One arginine on the target, a DUF402 domain-containing protein from Chloroflexota, sat where all three binding loops of a nanobody met. More arginines lay around it, along with a few aromatic side chains and a loop bearing an aspartate. What each sequence change did was deduced from how a computer model rated the interface it predicted, so both structures and outcomes here were computed, not measured.

The target sequence: MTARRWEPGDCITGRNIWGGRVFTAWPFLVVEDRGDLLAAVMPAGARWMRPTDLDGNDIRLPHGPWRLREDVWRGHGLVRVFIGGAAHSVLVFLGDGDVRRWYVNLEAPFRRTAIGLDTRDHHLDIVLTPDLRTATWKDEDELDDAVAFGSMTADEAATVRAEAARALHWIRRGDHPAIDGRWRMWRPPPHWRAPSLAPGWEVPPAPSRRETS

The starting nanobody, 124 residues long: QVQLQESGGGLVQAGGSLRLSCTVSGRVYDDERMGWFRQAAGKGREFVAAMYWDGLTTYHTDSVKGRFTISKDSAKNTMYLQMNSLKPEDTAVYYCAHREEQGTENTPSFYDNWGQGTQVTVSS

The two are predicted to dock like this:
């Protein structure tokens, strides 16, 4: 397989895949692609897809019937930094004069696709203050619910928690590549327009893992 | 870091009015949401009202529509809940809360930072 690399300003589509279906879809503009690190922005005004139950209420877990709803990203924008082989990404919530927060999202290591990238959310996050001094573990109840529902095993949840701890340690060591001072003042170039989801985003590639019946 | 402190609770007769205040320390962005919740004795926290911090969009639960009004004073970095035509069933501890995540749900699990609460007691 040929590794696909992107150029700054390229429009790509990120997806959260659950059970062979798209659970969330993000249109991004590439900020930087170094092969082992991919930084991408979802700017204000971007139209993205988020999951709801059949009554239109937002959901975080795919434990019942659900569908996708289009939404519009508000605020200053969101930079997401994917690291090859890491079972987390870092979301950088852009702010005024600093980042608002750093957000470590536990997820399957991202996989490059013809239209961008795919991952699978692991239902655990760490939120850090801009100065990196305070870290708060978020959504541990969602991880526990995933285990109780049976969509994740206890061993998988333990692996997710171990990765969260490793990510936090990496950040505290001071050399995590997503924790970059440039983001504190960064804005997308003013002539970049809001990206669109790529044609065909609704149909993910066939699963490559063994399926049991 | 957003820190929240409620004030303005107390004892009031049915039909009366109170205004609750929520003083905010730290930055709340215009696209973030602030809300009021309440918890009656023996019950879970329930949604009362919310607003985006730009001041343009507000939500109220049905039982308080027309009686309660959420608002803010940007200069004082303070959110208010004006409560009119109070009923005994409005008796509860009232909490203000801050939500970072964008979305439409107003359940407590979607709110990230909370105040310590202020008691409102409405007597018959």
């Amino acid at each position: 397989m040929t590794a696909r690399r992107w150029e700054p300003g390229d429009c790509i589509t990120g997806r959260n895949i659950w059970g062979g279906r798209v659970f969330t879809a993000w249109p991004f503009l590439v900020v930087e692609d170094r092969g082992d690190l991919l930084a991408a922005v979802m700017p204000a005004g971007a139209r993205w897809m988020r999951p709801t139950d059949l009554d239109g209420n937002d959901i975080r877990l795919p434990h019942g019937p659900w569908r996708l709803r289009e939404d519009v990203w508000r605020g200053h924008g969101l930079v997401r930094v994917f690291i090859g082989g890491a079972a987390h990404s870092v979301l950088v919530f852009l702010g005024d004069g600093d980042v608002r927060r750093w957000y470590v999202n536990l997820e399957a290591p991202f996989r490059r696709t013809a239209i961008g990238l795919d991952t699978r959310d692991h239902h655990l996050d760490i939120v850090l203050t801009p100065d990196l001094r305070t870290a708060t573990w978020k959504d541990e109840d969602e991880l526990d619910d995933a285990v109780a529902f049976g969509s994740m095993t206890a061993d998988e949840a333990a692996t997710v928690r171990a990765e969260a701890a490793r990510a936090l340690h990496w950040i505290r060591r001071g050399d995590h590549p997503a924790i970059d001072g440039r983001w504190r003042m960064w804005r997308p170039p003013p002539h970049w327009r809001a990206p669109s989801l790529a044609p065909g985003w609704e149909v993910p590639p066939a699963p490559s893992r063994r399926e049991t019946s | 870091q957003v820190q929240l402190q409620e004030s303005g609770g107390g004892l009031v007769q049915a039909g009366g009015s109170l205004r609750l205040s929520c003083t905010v320390s730290g930055r709340v962005y215009d696209d973030e949401r602030m809300g009021w919740f309440r918890q009656a004795a023996g019950k879970g926290r329930e949604f009362v009202a919310a607003m985006y911090w730009d001041g343009l969009t507000t939500y109220h639960t049905d039982s308080v529509k027309g009686r309660f009004t959420i608002s803010k004073d940007s200069a004082k970095n303070t959110m208010y809940l004006q409560m009119n035509s109070l009923k005994p069933e409005d008796t509860a501890v009232y909490y203000c809360a801050h939500r970072e995540e964008q979305g439409t749900e107003n359940t407590p699990s979607f709110y990230d930072n909370w105040g310590q609460g202020t008691q409102v007691t409405v007597s018959s």

Residues are numbered sequentially along each chain, with no antibody scheme. That central arginine was the target's R74, contacted by binder D31 in CDR1, Y52 and D54 in CDR2, and Q102 in CDR3. The binder's acidic D31, E32 and E100 formed salt bridges with the target's R100 or R101, while the later part of CDR3 lay along the target loop from N57 to R60. Each step edited the best design so far, the current lead.

The first step made T104S and E105Y in CDR3, and the predicted affinity improved over the start. Binder T104 had hydrogen-bonded to target D58, whereas the smaller serine simply rested against it. Binder E105 had lain against target N57 and D58; the tyrosine bonded to D58 through its backbone and also hydrogen-bonded to target R69. Removing a negative charge beside an aspartate plausibly helped, although contacts shifted elsewhere too and neither edit was tested alone. This became the current lead.

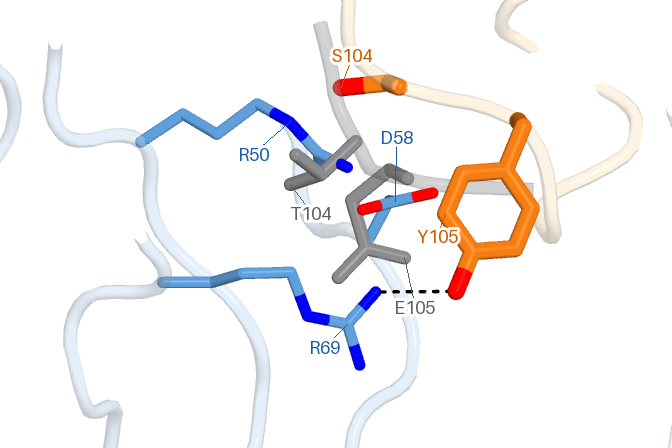
T104S and E105Y near target R50, D58 and R69, with the old binder laid onto the new pose, old side chains in gray, new ones in orange and target residues in blue. Here and below, any dashes link polar atoms that lie close in one sampled model; a bond that most other predictions lack is treated as absent in the text.

Carrying L56R in CDR2 and E101Y in CDR3, the binder was predicted to attach more firmly. Position 56 made no lasting target contact before or after. In the current lead, binder E101 had hydrogen-bonded to target Y103 and paired with K138. The tyrosine instead settled against target W73, L91 and F93, a hydrophobic patch well suited to a ring. That made E101Y the likelier contributor, though it was not isolated. Both edits were carried forward.

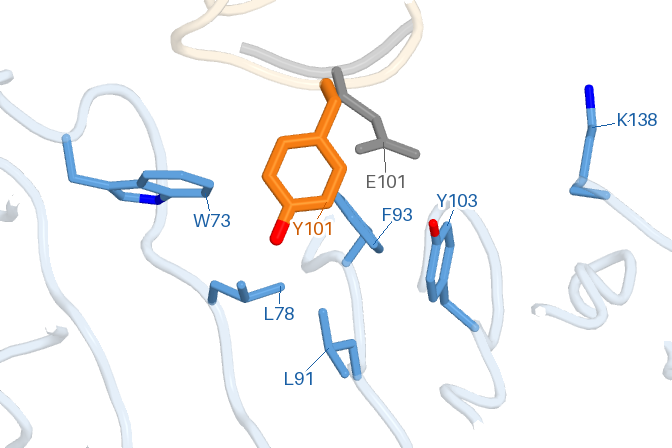
E101Y among target W73, L91, F93, Y103 and K138.

With Y52H in CDR2 and S109F in CDR3, modelled binding fell far short of the current lead. The histidine still lay against target R74, and the phenylalanine against R60, but the serine's hydrogen bond to R60 was gone. So were the bonds from binder T57 to target R74 and from the binder's Y105 backbone to target D58. A smaller ring at one site or new bulk at the other may have unsettled these neighbours. The edits were dropped.

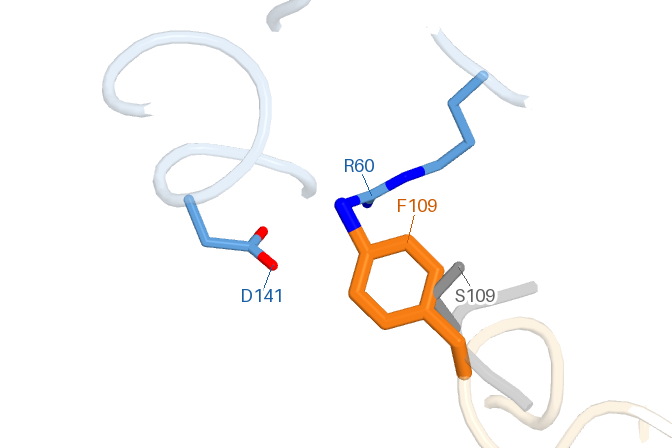
S109F beside target R60 and D141.

For the S104T and Y105F variant, both edits in CDR3, the computed affinity declined. The restored threonine regained a backbone hydrogen bond to target D58. Phenylalanine, however, kept no stable target contact, where tyrosine had held D58 and R69, and binder N106 lost bonds to target G56 and D58. The tyrosine hydroxyl may have helped position this stretch, though the threonine could share the blame. The current lead stood.

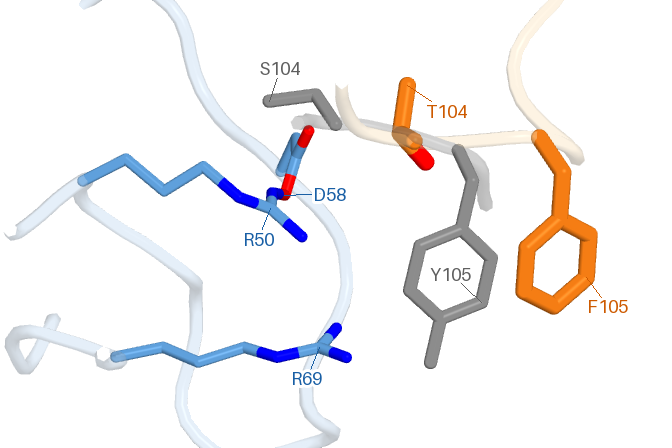
S104T and Y105F with target R50, D58 and R69.

Given S104Y and N106S, the nanobody was expected to hold the target far less firmly. Binder N106 had hydrogen-bonded to the backbone of target G56 and D58 and leaned on N57; the shorter serine only grazed N57. The bulky tyrosine at 104 merely brushed target R50, N57 and D58, where serine had sat against D58. This close fit between loops seemed sensitive to side-chain size, and neither edit was kept.

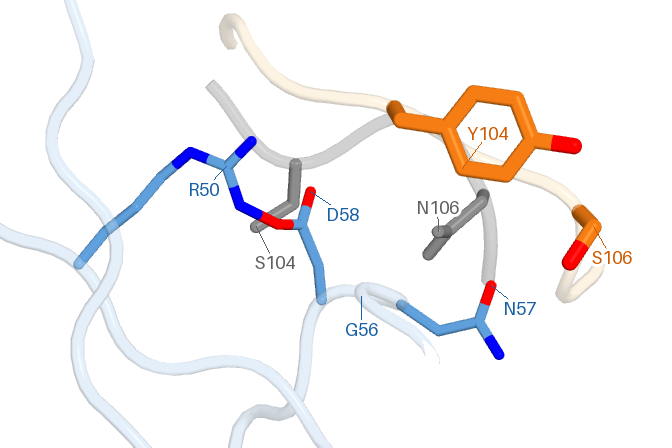
S104Y and N106S by target R50, G56, N57 and D58.

The variant with Y29N in CDR1 and E100T in CDR3 badly underperformed the current lead in predicted binding. Binder Y29 had rested on target R100, and binder E100 had met target R101 with a salt bridge and a backbone hydrogen bond. The edited binder could not be placed reliably, so there were no new contacts to explain the loss. It was set aside.

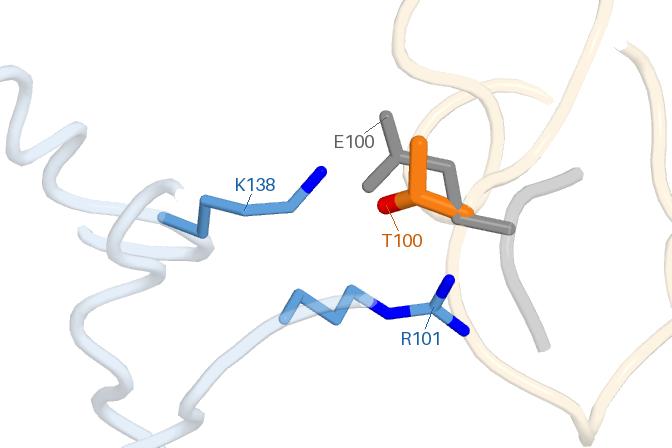
E100T near target R101 and K138.

Predicted affinity dropped sharply for S104N and N106E in CDR3. The old residues had fitted against the target loop from G56 to D58, and the variant found no dependable pose. A glutamate so near target D58 might have been repelled, but that is an inference from chemistry alone. The current lead was unchanged.

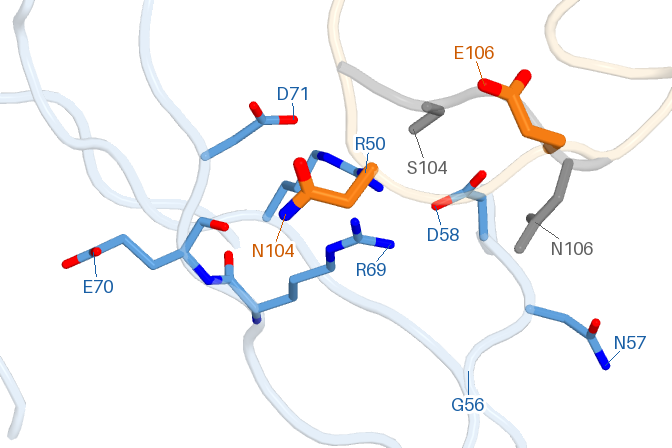
S104N and N106E laid onto the earlier design's pose, near target R50, G56, N57, D58 and R69.

With G103Q and N106R in CDR3, the modelled attachment was much weaker. Binder G103 had made a backbone hydrogen bond to target R50; glutamine lost it and lay against W48. The long arginine at 106 only skimmed target N57, giving up the asparagine's hydrogen bonds, and binder Y105 let go of target D58 and R69. Larger residues apparently could not follow the same path across the surface. Both edits were discarded.

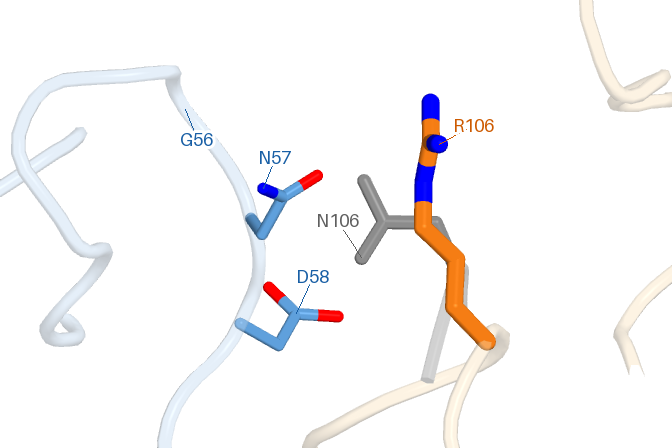
N106R beside target G56, N57 and D58.

Pairing Y29D in CDR1 with N106H in CDR3 left computed binding far behind the current lead. The edits removed the ring that had lain on target R100 and the amide at the target's G56 to D58 loop. An aspartate might look a natural partner for an arginine, but no trustworthy pose emerged, and the cause stayed unresolved. The pair went no further.

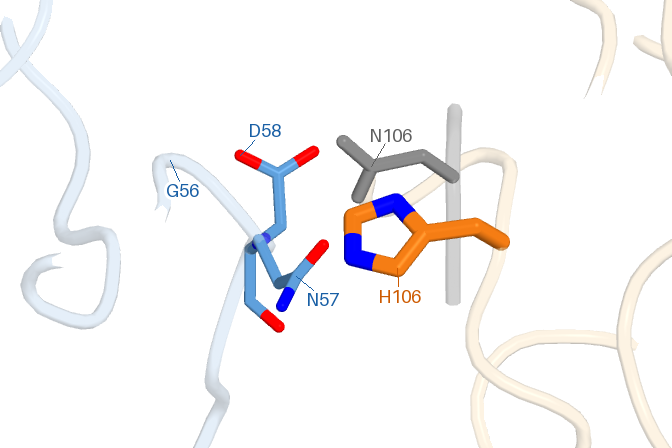
N106H with target G56, N57 and D58.

For S104V and S109D, both in CDR3, the expected affinity fell steeply. Binder S104 had touched target D58, and S109 had hydrogen-bonded to target R60. Branched valine may have crowded the loop, and offering R60 an opposite charge did not rescue the pair. With the variant's placement uncertain, neither effect could be checked. Both serines stayed.

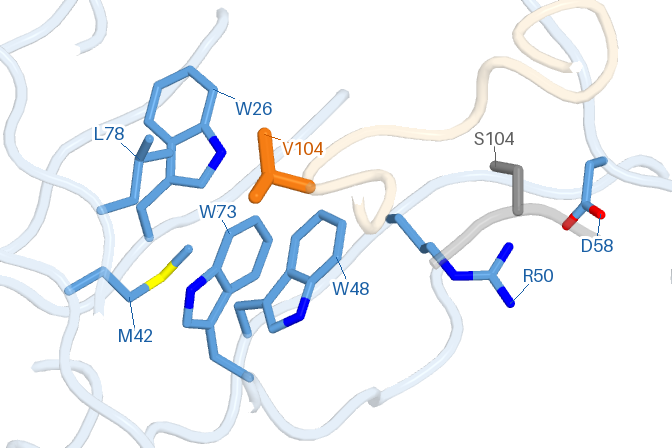
S104V laid onto the earlier design's pose, with target W48, R50, D58 and W73 among the residues drawn.

Carrying E100D and F110L in CDR3, the binder was predicted to grip far less firmly. The aspartate kept the same kinds of contact with target R101 as the glutamate. Binder F110, however, had spread across target D58, I59 and R60, while leucine reached only R60, and binder Y105 lost target R69. The contacts pointed toward the missing ring, without proving it responsible. The current lead held.

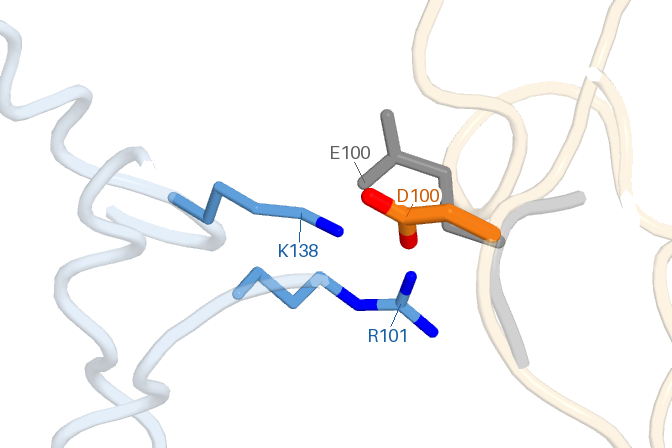
E100D next to target R101 and K138.

The variant with R33I in CDR1 and E100R in CDR3 outperformed the current lead in predicted binding. Position 33 had no persistent target contact in either form. The new arginine gave up the salt bridge to target R101 but kept the backbone hydrogen bond. Next door, binder Y101 shifted from target W73 and L91 toward R101 and K138. The salt bridge was evidently dispensable in this combination, though the contacts did not clearly explain the gain. Both edits joined the current lead.

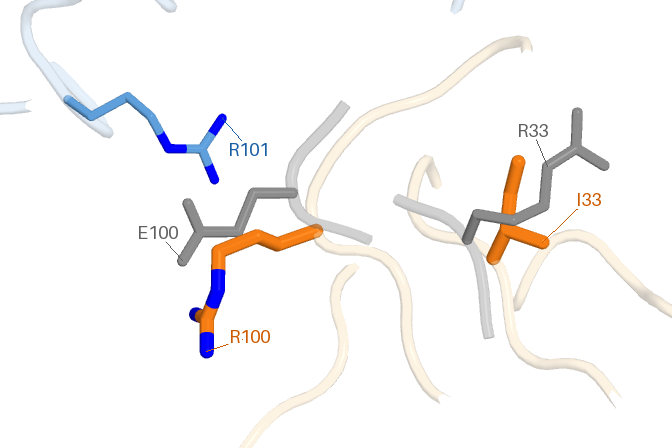
E100R and R33I shown with target R101.

Computed affinity declined heavily with G103A and N106K in CDR3. Binder G103 had bonded to target R50 and N106 to the G56 to D58 loop, but the variant had no reliable pose for comparison. Glycine allows backbone shapes that even alanine resists, and lysine cannot both donate and accept hydrogen bonds as an amide does. Either might have mattered, and neither edit was retained.

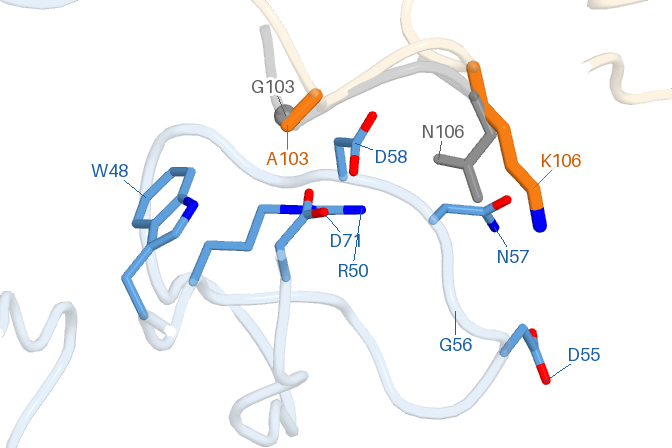
N106K and G103A near target W48, R50, G56, N57 and D58.

Bearing D54Y in CDR2 and Y101G in CDR3, the nanobody was expected to attach much more loosely. Binder D54 had formed a salt bridge with target R74, and Y101 had nestled among target F93, R101, Y103 and K138. Neither replacement stayed in contact. A salt bridge gained between binder D112 and target K138 apparently could not make up for losing a charge pair and a well-packed ring together. The variant was dropped.

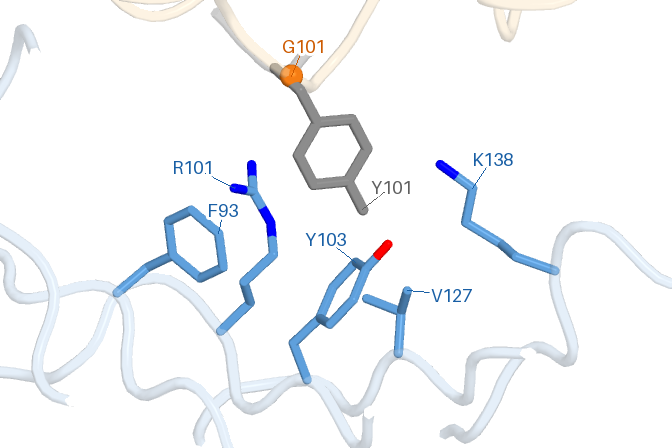
Y101G among target F93, R101, Y103, V127 and K138.

With Y29H in CDR1 and Y52F in CDR2, modelled binding trailed the current lead. The new rings kept their partners, histidine on target R100 and phenylalanine on target R74, while binder Y105 no longer lay against target R69. Tyrosine may suit these arginines better, but such similar contacts explained little. Both tyrosines remained.

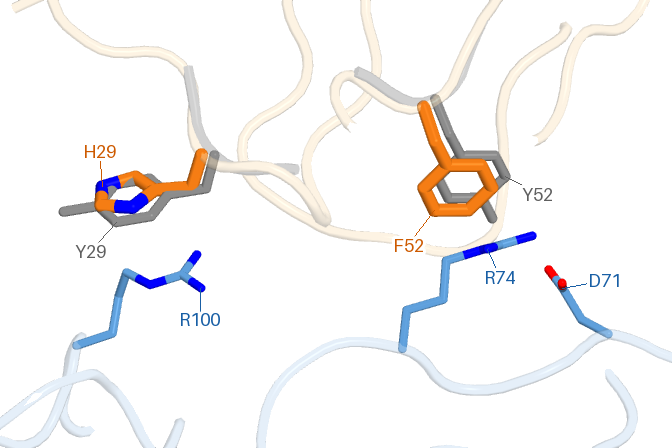
Y52F and Y29H with target D71, R74 and R100.

For Y52D in CDR2 with S109R in CDR3, the predicted affinity plunged. Binder Y52 had lain against target R74, and the S109 backbone had bonded to target R60. The variant could not be positioned with confidence. Losing the ring and putting a positive charge beside R60 were both plausible causes, and the current lead stayed as it was.

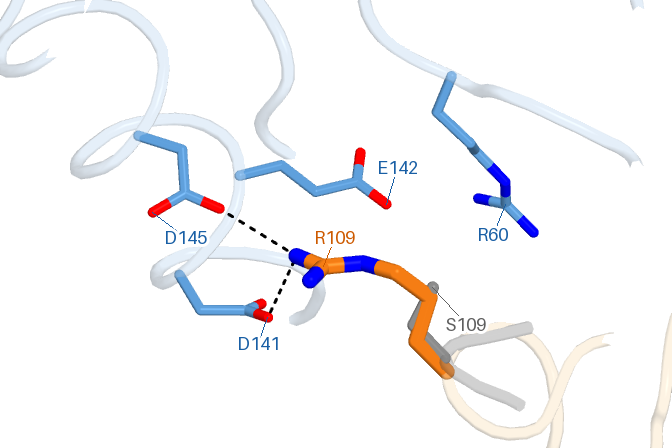
S109R near target R60, D141, E142 and D145.

Carrying D31E in CDR1 and F110Y in CDR3, the binder was predicted to attach about as firmly as before. The longer acid kept the salt bridge to target R100 and touched G75 as well as R74. The tyrosine still covered target D58, I59 and R60 and added a hydrogen bond to the R60 backbone, while binder T107 and S109 each lost a contact with that loop. Preserving charge and ring seemed to be tolerated, but with no clear gain the edits were not adopted.

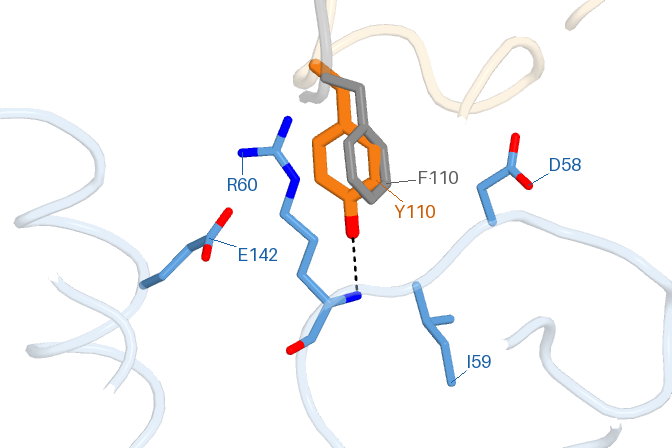
F110Y beside target D58, I59, R60 and E142.

The variant with E32D in CDR1 and G103N in CDR3 fell far below the current lead in computed binding. Binder E32 had bridged target R100 and R101, and G103 had bonded to target R50. A shorter acid might not reach as far, and asparagine might not fit where glycine did, but without a credible pose these remained guesses. Neither edit was kept.

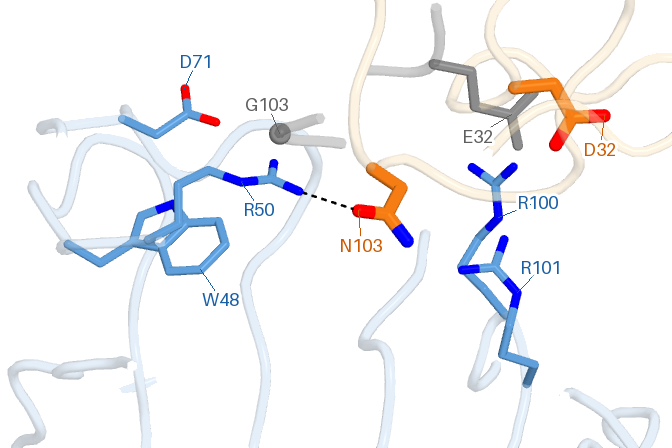
G103N and E32D with target W48, R50, D71, R100 and R101.

The best design overall came from the twelfth step and carried R33I, L56R, E100R, E101Y, T104S and E105Y. Its predicted binding was far better than the start's, and its interface was modelled with confidence.

Its sequence: QVQLQESGGGLVQAGGSLRLSCTVSGRVYDDEIMGWFRQAAGKGREFVAAMYWDGRTTYHTDSVKGRFTISKDSAKNTMYLQMNSLKPEDTAVYYCAHRRYQGSYNTPSFYDNWGQGTQVTVSS

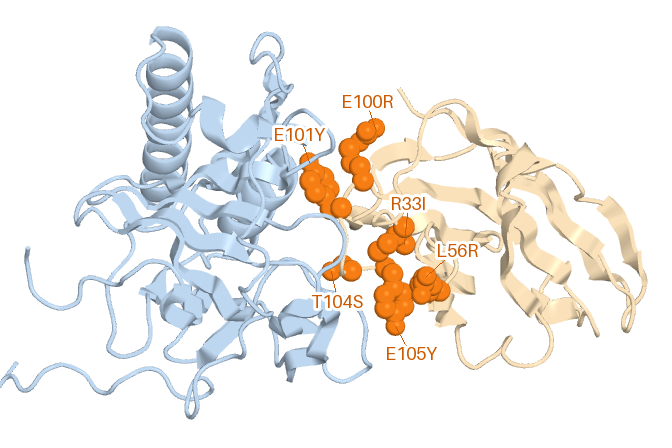
The whole final complex, with the target in pale blue, the binder in pale orange and side chains that differ from the start as orange spheres.

The predictions favored a CDR3 that closely followed the target loop from G56 to R60. On the binder, that meant glycine at 103 against target R50, a small serine at 104, tyrosine at 105 reaching target R69, asparagine at 106 bonding to the loop's backbone, and serine at 109 by target R60. They also favored an aromatic ring at binder 110, either phenylalanine or tyrosine, and tyrosine at binder 101 against the patch around target F93.

Around the target's arginines, the favored designs combined acids with rings: binder D54 and Y52 on target R74, Y29 and an acid at 31 on target R100, and E32 between target R100 and R101. Opposite charge was no universal rule, since the best design had arginine at binder 100 and held target R101 there through its backbone.

The predictions argued against adding a side chain at binder 103, enlarging 104, replacing N106 or S109, or giving up the interface rings. Because edits always came in pairs, each warning rests on shared evidence. The most consistent concerned binder N106, where every variant that replaced the asparagine was predicted to bind far worse.